Engineer: A phenylalanine on one of the target's helices sits amid several binder side chains. The target is a protein from Bacilli with an AraC/XylS-type helix-turn-helix domain, and the binder is a 77-residue minibinder.

Target: MLNKMNEVMHYIENHLIDNLDLDKKVPQITGESLSQFKKIFLFISNITLLEYIRKRRLTLAAYDLRERRMKVIDVAIKYRYSSPDSFTKAFYNFHQVTPSMVYEQNIQIKSFAPIFFKQQ

Starting design: MKLTKEQRKEIVKREVRLFGKAVRASGGKKAFDLDKDLADFVASLKSQGYFFSKKEYKSLFRDFLLYLINNPDELEQ

Backbone model:
Amino acid sequence: MLNKMNEVMHYIENHLIDNLDLDKKVPQITGESLSQFKKIFLFISNITLLEYIRKRRLTLAAYDLRERRMKVIDVAIKYRYSSPDSFTKAFYNFHQVTPSMVYEQNIQIKSFAPIFFKQQ
Amino acid sequence: MKLTKEQRKEIVKREVRLFGKAVRASGGKKAFDLDKDLADFVASLKSQGYFFSKKEYKSLFRDFLLYLINNPDELEQ
């Protein structure tokens, strides 16, 4: 299990816009339950796995709006939000600007980096 | 009680070796359980005379987990 945790982190990063099937994938990769993985992730990182995924998706969403000029509704769908309103609320809570404001190229956005478990 | 960085490293390495020994003694069948293994880690430290706050035990256990994640060969030796 422990020696495979970074493999799970790579899977998550490479499938952020997909329907992450972690209930099947985490046991497939690690041989252990998603529940056990979530406990270890929270213990080490001090952030829940769900909140980590949200922050990663919102980071990438900002680049899609600014760099790829994608419409807000299309970005909301791409990152698996149930509605444009829920996306806009989550985006604002994280970035402190709205998705519409990010179309302006001089607007600062927040960036949350991928987590991998490394010994220093 | 305050530990130096060197003392922390020695504690972690010793606990890694003890954990690897237990895994090998089980024929590699010992599954990891965060709550159980934290409790075992704390009990091991107490038996060696290390009495810390809950926060300090968790801090040491975090270092222990990170060491194992990055040094999986310790489980095979």
């Amino acid at each position: 299990m422990l020696n495979k945790m970074n493999e799970v982190m790579h899977y998550i990063e490479n499938h952020l816009i997909d329907n992450l099937d972690l209930d099947k994938k985490v046991p497939q990769i690690t041989g252990e339950s998603l529940s056990q993985f979530k406990k270890i992730f929270l213990f080490i990182s001090n952030i829940t796995l769900l909140e980590y995924i949200r922050k990663r998706r919102l980071t990438l969403a900002a680049y899609d709006l600014r760099e790829r000029r994608m419409k807000v509704i299309d970005v909301a769908i791409k990152y698996r939000y149930s509605s444009p309103d829920s996306f806009t609320k989550a985006f604002y809570n994280f970035h402190q600007v709205t998705p519409s404001m990010v179309y302006e190229q001089n607007i600062q956005i927040k960036s949350f980096a991928p987590i991998f478990f490394k010994q220093q | 009680m305050k530990l130096t960085k060197e003392q922390r490293k020695e504690i972690v390495k010793r606990e890694v070796r003890l954990f690897g020994k237990a895994v090998r003694a089980s024929g590699g069948k010992k599954a990891f359980d965060l709550d159980k293994d934290l409790a075992d880690f704390v009990a091991s430290l107490k038996s060696q005379g290390y009495f810390f706050s809950k926060k300090e035990y968790k801090s040491l256990f975090r270092d222990f987990l990170l060491y194992l994640i990055n040094n999986p060969d310790e489980l095979e030796q």

What surrounds that ring?

Analyst: It is the target's Phe43, met by the binder's Leu34, Lys58, Phe61 and Leu65. The binder's third helix also reaches target Leu2, Met5, Ile44 and Phe117. All structures and effects on binding here come from computational prediction, not measurement.

Engineer: Substitutions are always in the binder. What about F32Y with L66K? Loop residue Phe32 rests on target Leu2 and Ile40, and Leu66 on Ile44 and Phe117.

Analyst: Predicted binding is sharply reduced, with no reliable placement of the binder. Both add polar groups at greasy contacts, so either could be responsible.

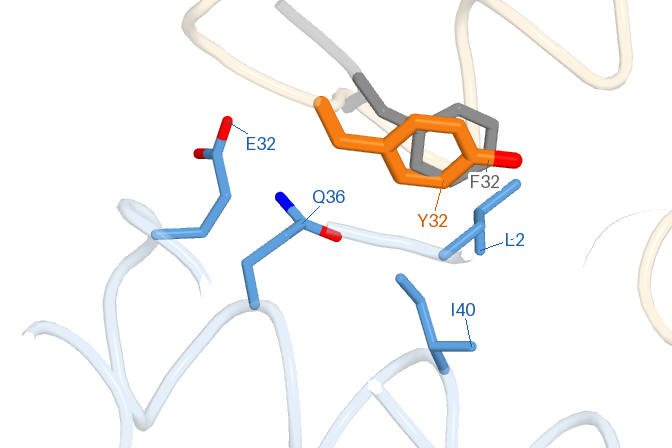
F32Y near target Leu2, Glu32, Gln36 and Ile40, with old side chains gray, new ones orange and target residues blue. Each close-up shows one of several predicted models, with close polar atoms joined by dashes; a bond that most other predictions lack is treated as absent in the text.

Engineer: And A22E, D37E and Y67E? Only Tyr67 keeps a contact, with target Gln119.

Analyst: That candidate is far inferior by the score, and its pose is uncertain. Added negative charge or the lost ring might matter, but their effects cannot be separated.

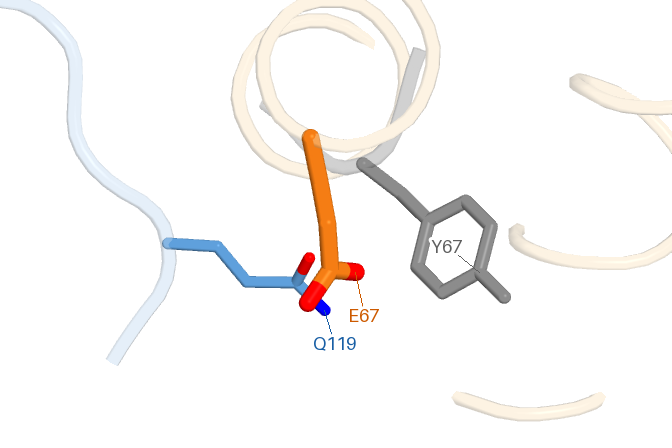
Y67E overlaid on the earlier pose, near target Gln119.

Engineer: Take L34P with K58L. In helix 2, Leu34 lies against target Lys39, Ile40 and Phe43, and its backbone hydrogen-bonds to Gln36. Lys58 leans on Phe43.

Analyst: Predicted binding is greatly reduced, leaving no trustworthy pose. Proline lacks an amide hydrogen and constrains the backbone, which could disturb that bond, though K58L may contribute.

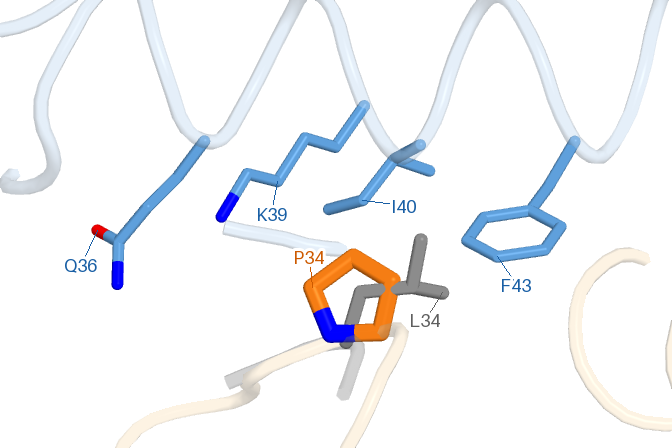
L34P beside target Gln36, Lys39, Ile40 and Phe43.

Engineer: What of F32T, R62M and I69R? Phe32 covers Leu2 and Ile40, Arg62 hydrogen-bonds to the target's Ile44 backbone, and Ile69 nestles among target Leu2, Met5 and Phe117.

Analyst: By the score it is much inferior, without a settled pose. Plausibly, threonine is too small, methionine cannot donate the hydrogen bond, and arginine brings charge into a hydrophobic patch.

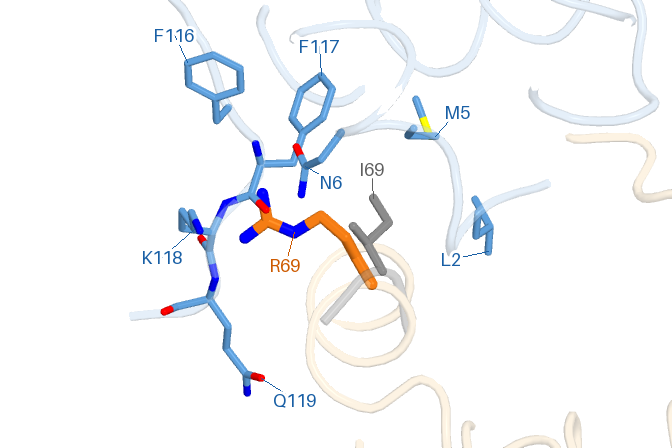
I69R overlaid on the earlier pose, near target Leu2, Met5 and Phe117.

Engineer: How about L34F, L38M and L75V? Leu34 touches Lys39, Ile40 and Phe43, while the other two have no lasting target contact.

Analyst: Predicted binding is improved, and this becomes the working design. Phe34 keeps those contacts and the Gln36 bond, Met38 and Arg62 now touch Phe43, and Leu65 loses Leu2. Val75 makes no steady contact. Fuller enclosure of Phe43 is a likely reason, though no substitution is isolated.

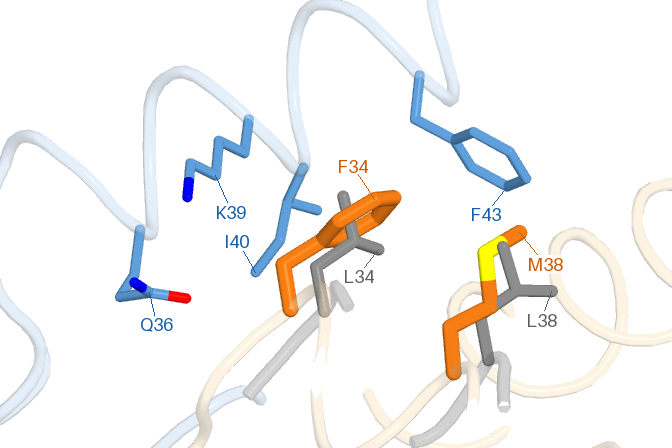
L34F and L38M with target Gln36, Lys39, Ile40 and Phe43.

Engineer: From there, F32I, Y67D and I69L? Phe32 holds Leu2 and Ile40, with a backbone hydrogen bond to the target's Glu32. Tyr67 grazes Gln119, and Ile69 meets Leu2, Met5 and Phe117.

Analyst: Predicted binding is heavily reduced, and no dependable pose emerges. Two substitutions stay hydrophobic, so shape may matter, as may the new charge.

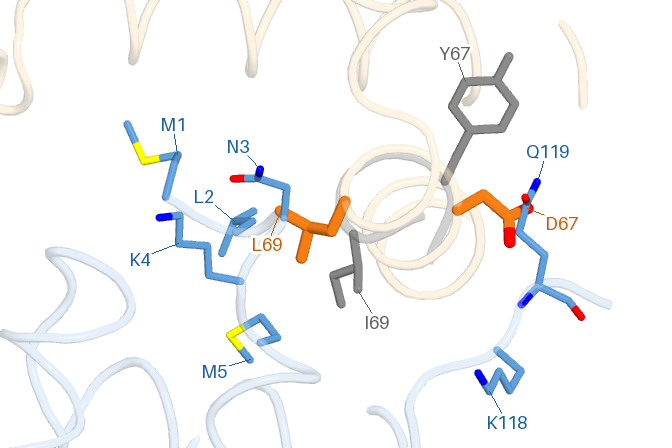
I69L and Y67D overlaid on the earlier pose, near target Leu2, Met5 and Gln119.

Engineer: Suppose F34L and M38L restore the leucines at two Phe43 contacts, while Y67E replaces the ring brushing Gln119.

Analyst: The result is far inferior by the score, with the binder's position unresolved. The starting design docks with both leucines, which casts suspicion on Glu67, although Val75 also differs from the start.

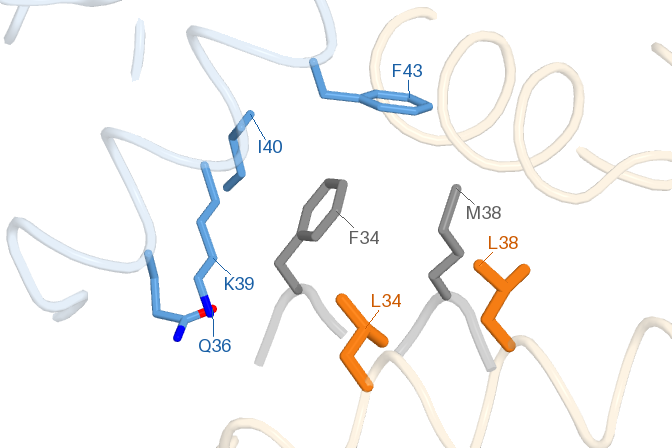
F34L and M38L overlaid on the earlier pose, near target Lys39, Ile40 and Phe43.

Engineer: What happens with G20R and D37E, in helices 1 and 2? Neither old residue steadily touches the target.

Analyst: This candidate is superior by the score, so both are carried forward. Neither new residue makes a steady contact, so the interface offers no explanation. Arginine and glutamate suit helices better than glycine and aspartate, and might stabilize the binder.

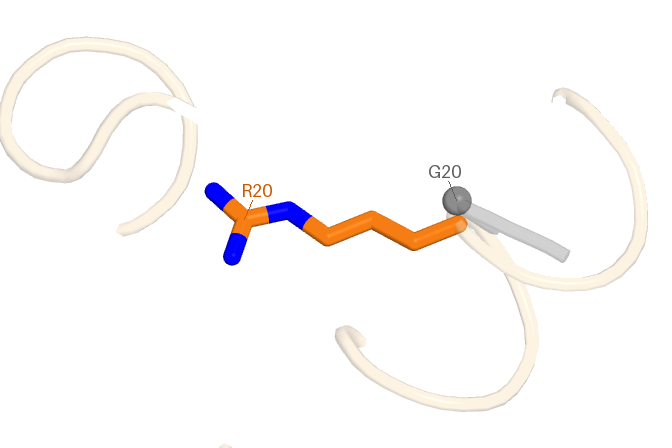
G20R, with no target residue close enough to be drawn.

Engineer: Consider Y67E, I69L and V75L. Tyr67 skims Gln119, Ile69 sits against Leu2, Met5 and Phe117, and Val75 has no regular partner.

Analyst: Predicted binding is strongly reduced. Glu67 and Leu75 lack steady contacts, Leu69 keeps only Met5, and the binder's Asn70 loses its hydrogen bond to the Phe117 backbone. This end of helix 3 seems to loosen.

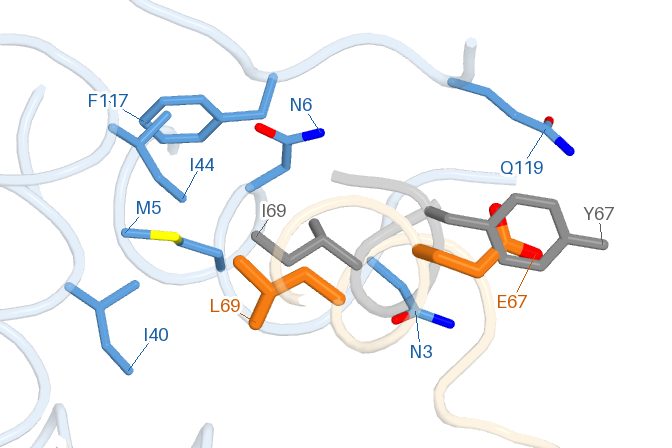
I69L and Y67E near target Met5, Phe117 and Gln119.

Engineer: And D35Q, L65K and Y67N? Asp35 forms a salt bridge with target Lys39, Leu65 lies on Phe43 and Ile44, and Tyr67 just reaches Gln119.

Analyst: It is far inferior by the score and yields no credible pose. Glutamine cannot keep the charge pair, and lysine probably suits that nonpolar surface poorly.

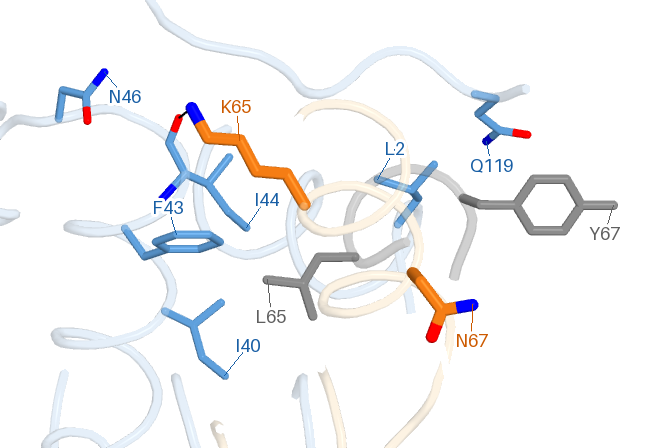
L65K and Y67N near target Phe43, Ile44 and Gln119.

Engineer: What about F34N with F61L? Both rings contact Phe43, and Phe34 also meets Lys39 and Ile40.

Analyst: Predicted binding is much reduced, and the binder shifts. Leu61 still touches Phe43, but Asn34 only brushes it and Lys39. Phe32 trades Leu2 and the Glu32 bond for Lys39 and Gln36, and the Asp35 salt bridge breaks. Small, polar asparagine probably cannot fill the ring's place.

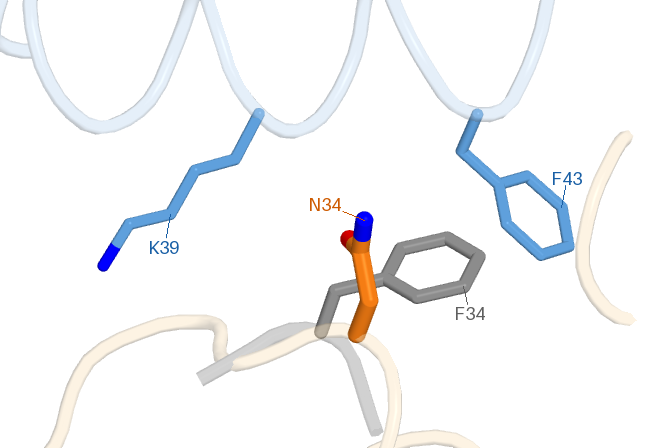
F34N near target Lys39 and Phe43, with the old binder overlaid on the candidate's pose.

Engineer: Take F34A, R62V and L65Y. All three old residues border Phe43, and Arg62 and Leu65 also engage Ile44.

Analyst: By the score this is greatly inferior, with no convincing pose. Alanine likely leaves a gap, valine forfeits the side-chain hydrogen bond, and tyrosine may crowd the site.

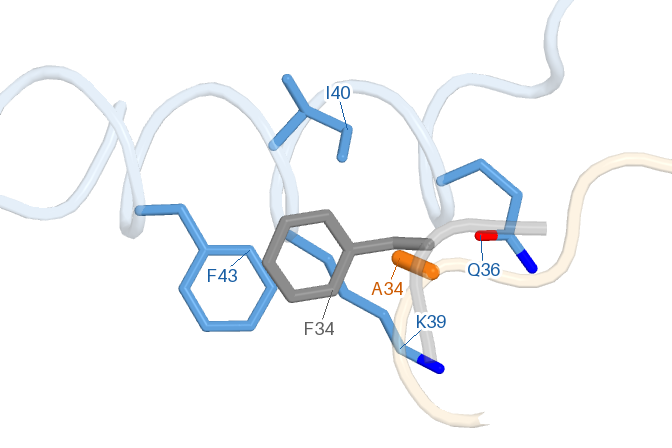
F34A beside target Gln36, Lys39, Ile40 and Phe43.

Engineer: What if Y67E and I69L come without V75L, again changing the light Gln119 contact and the Leu2, Met5 and Phe117 contacts?

Analyst: Predicted binding is again sharply reduced, so V75L is not needed for the loss. Glu67 has no steady partner, while Leu69 keeps all three. However, Leu66 loses Ile44 and Phe117, and Phe32 moves from Leu2 to target Met1, suggesting disturbed packing.

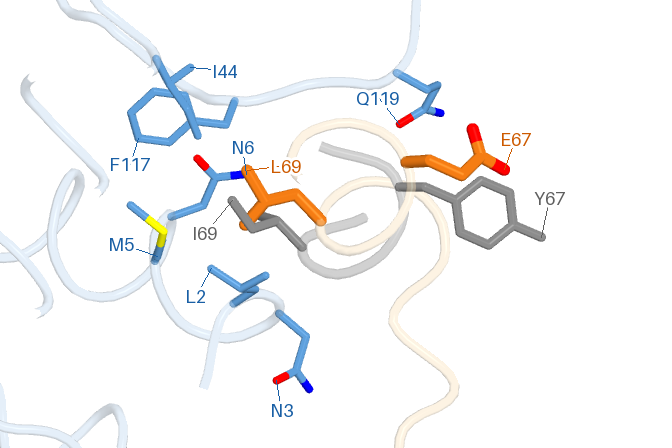
I69L and Y67E near target Leu2, Met5, Phe117 and Gln119.

Engineer: And I69L with E76D? That changes the same hydrophobic contact and a loop residue with no stable target partner.

Analyst: This candidate is also far inferior by the score, even with Tyr67 intact. Leu69 retains its partners and Asp76 gains none, but Leu66 loses Phe117. Isoleucine's branching may fit better here, although I69L never appears alone.

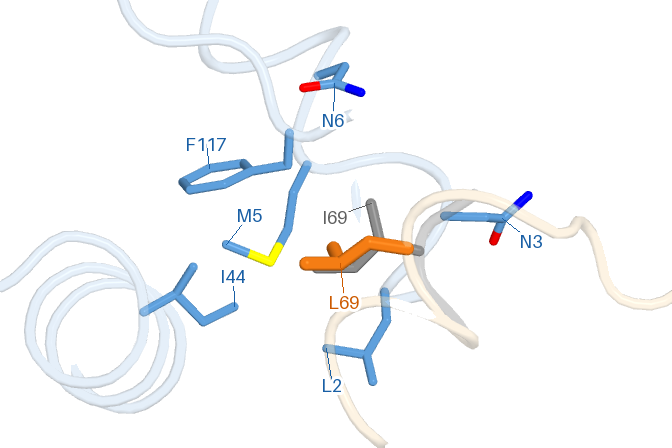
I69L among target Leu2, Met5, Ile44 and Phe117.

Engineer: How do F34L and Y67A fare? Phe34 spans Lys39, Ile40 and Phe43, and Tyr67 lightly touches Gln119.

Analyst: Predicted binding is reduced, though less severely. Leu34 keeps Lys39, Ile40 and the Gln36 bond, and Ala67 still grazes Gln119. Positions 34 and 38 both lose Phe43, which suggests the larger ring helps seat helix 2.

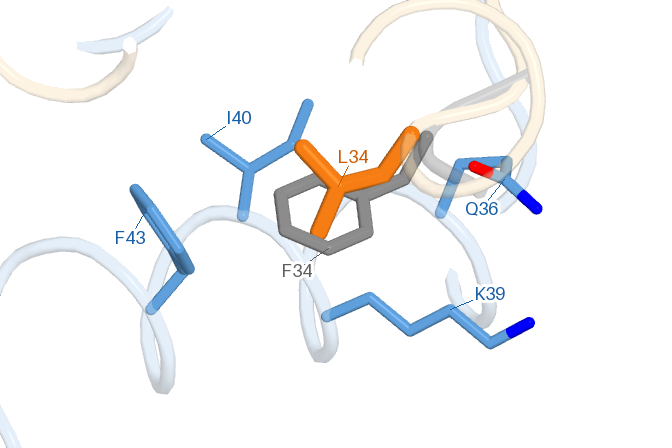
F34L beside target Gln36, Lys39, Ile40 and Phe43.

Engineer: What about F32Y, F61Y and L65Y? Phe32 contacts Leu2, Glu32 and Ile40, Phe61 meets Phe43, and Leu65 meets Phe43 and Ile44.

Analyst: It is much inferior by the score, and cannot be placed with confidence. Burying hydroxyls without partners may be costly, as may the extra bulk at 65.

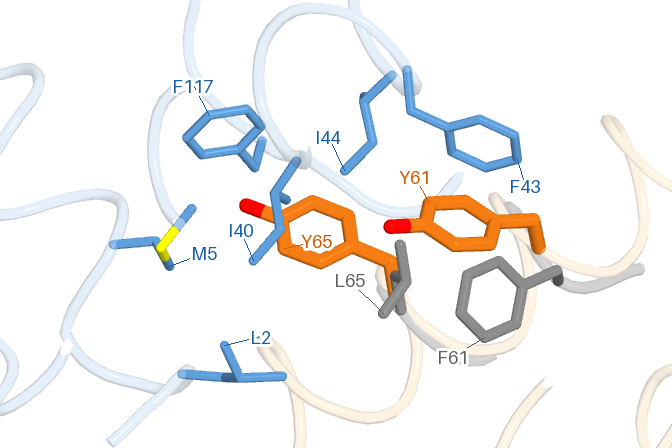
L65Y and F61Y overlaid on the earlier pose, near target Ile40, Phe43 and Ile44.

Engineer: Which design comes out best?

Analyst: The one carrying G20R, L34F, D37E, L38M and L75V. Its predicted binding is greatly improved over the start, with a confidently modelled interface.

Final design: MKLTKEQRKEIVKREVRLFRKAVRASGGKKAFDFDKEMADFVASLKSQGYFFSKKEYKSLFRDFLLYLINNPDEVEQ

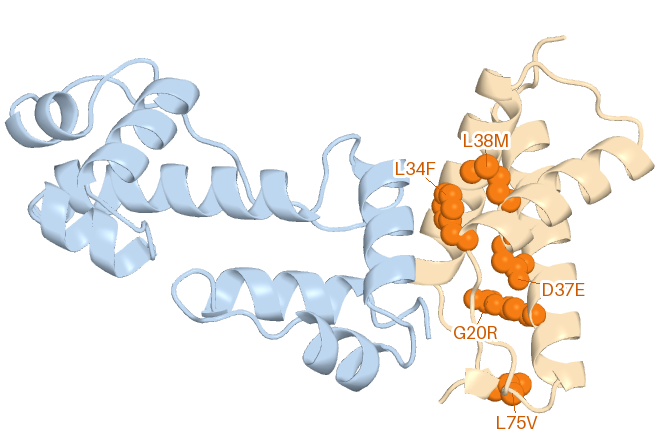
The final complex, with the target pale blue, the binder pale orange and side chains that differ from the start as orange spheres.

Engineer: So what does this target want?

Analyst: The predictions favor hydrophobic enclosure of target Phe43 and its neighbors by the binder's Phe34, Met38, Phe61 and Leu65. Phe32, Leu66 and Ile69 extend that packing to target Leu2, Met5 and Phe117. At the rim, they favor keeping Asp35 opposite Lys39, and Arg62 and Asn70 bonded to the target backbone. Helix-forming residues away from the interface may help.

They disfavor smaller residues or proline at 34, charges or hydroxyls in the hydrophobic contacts, leucine at 69 and acidic residues at 67. Because every candidate combines substitutions, each preference remains an inference.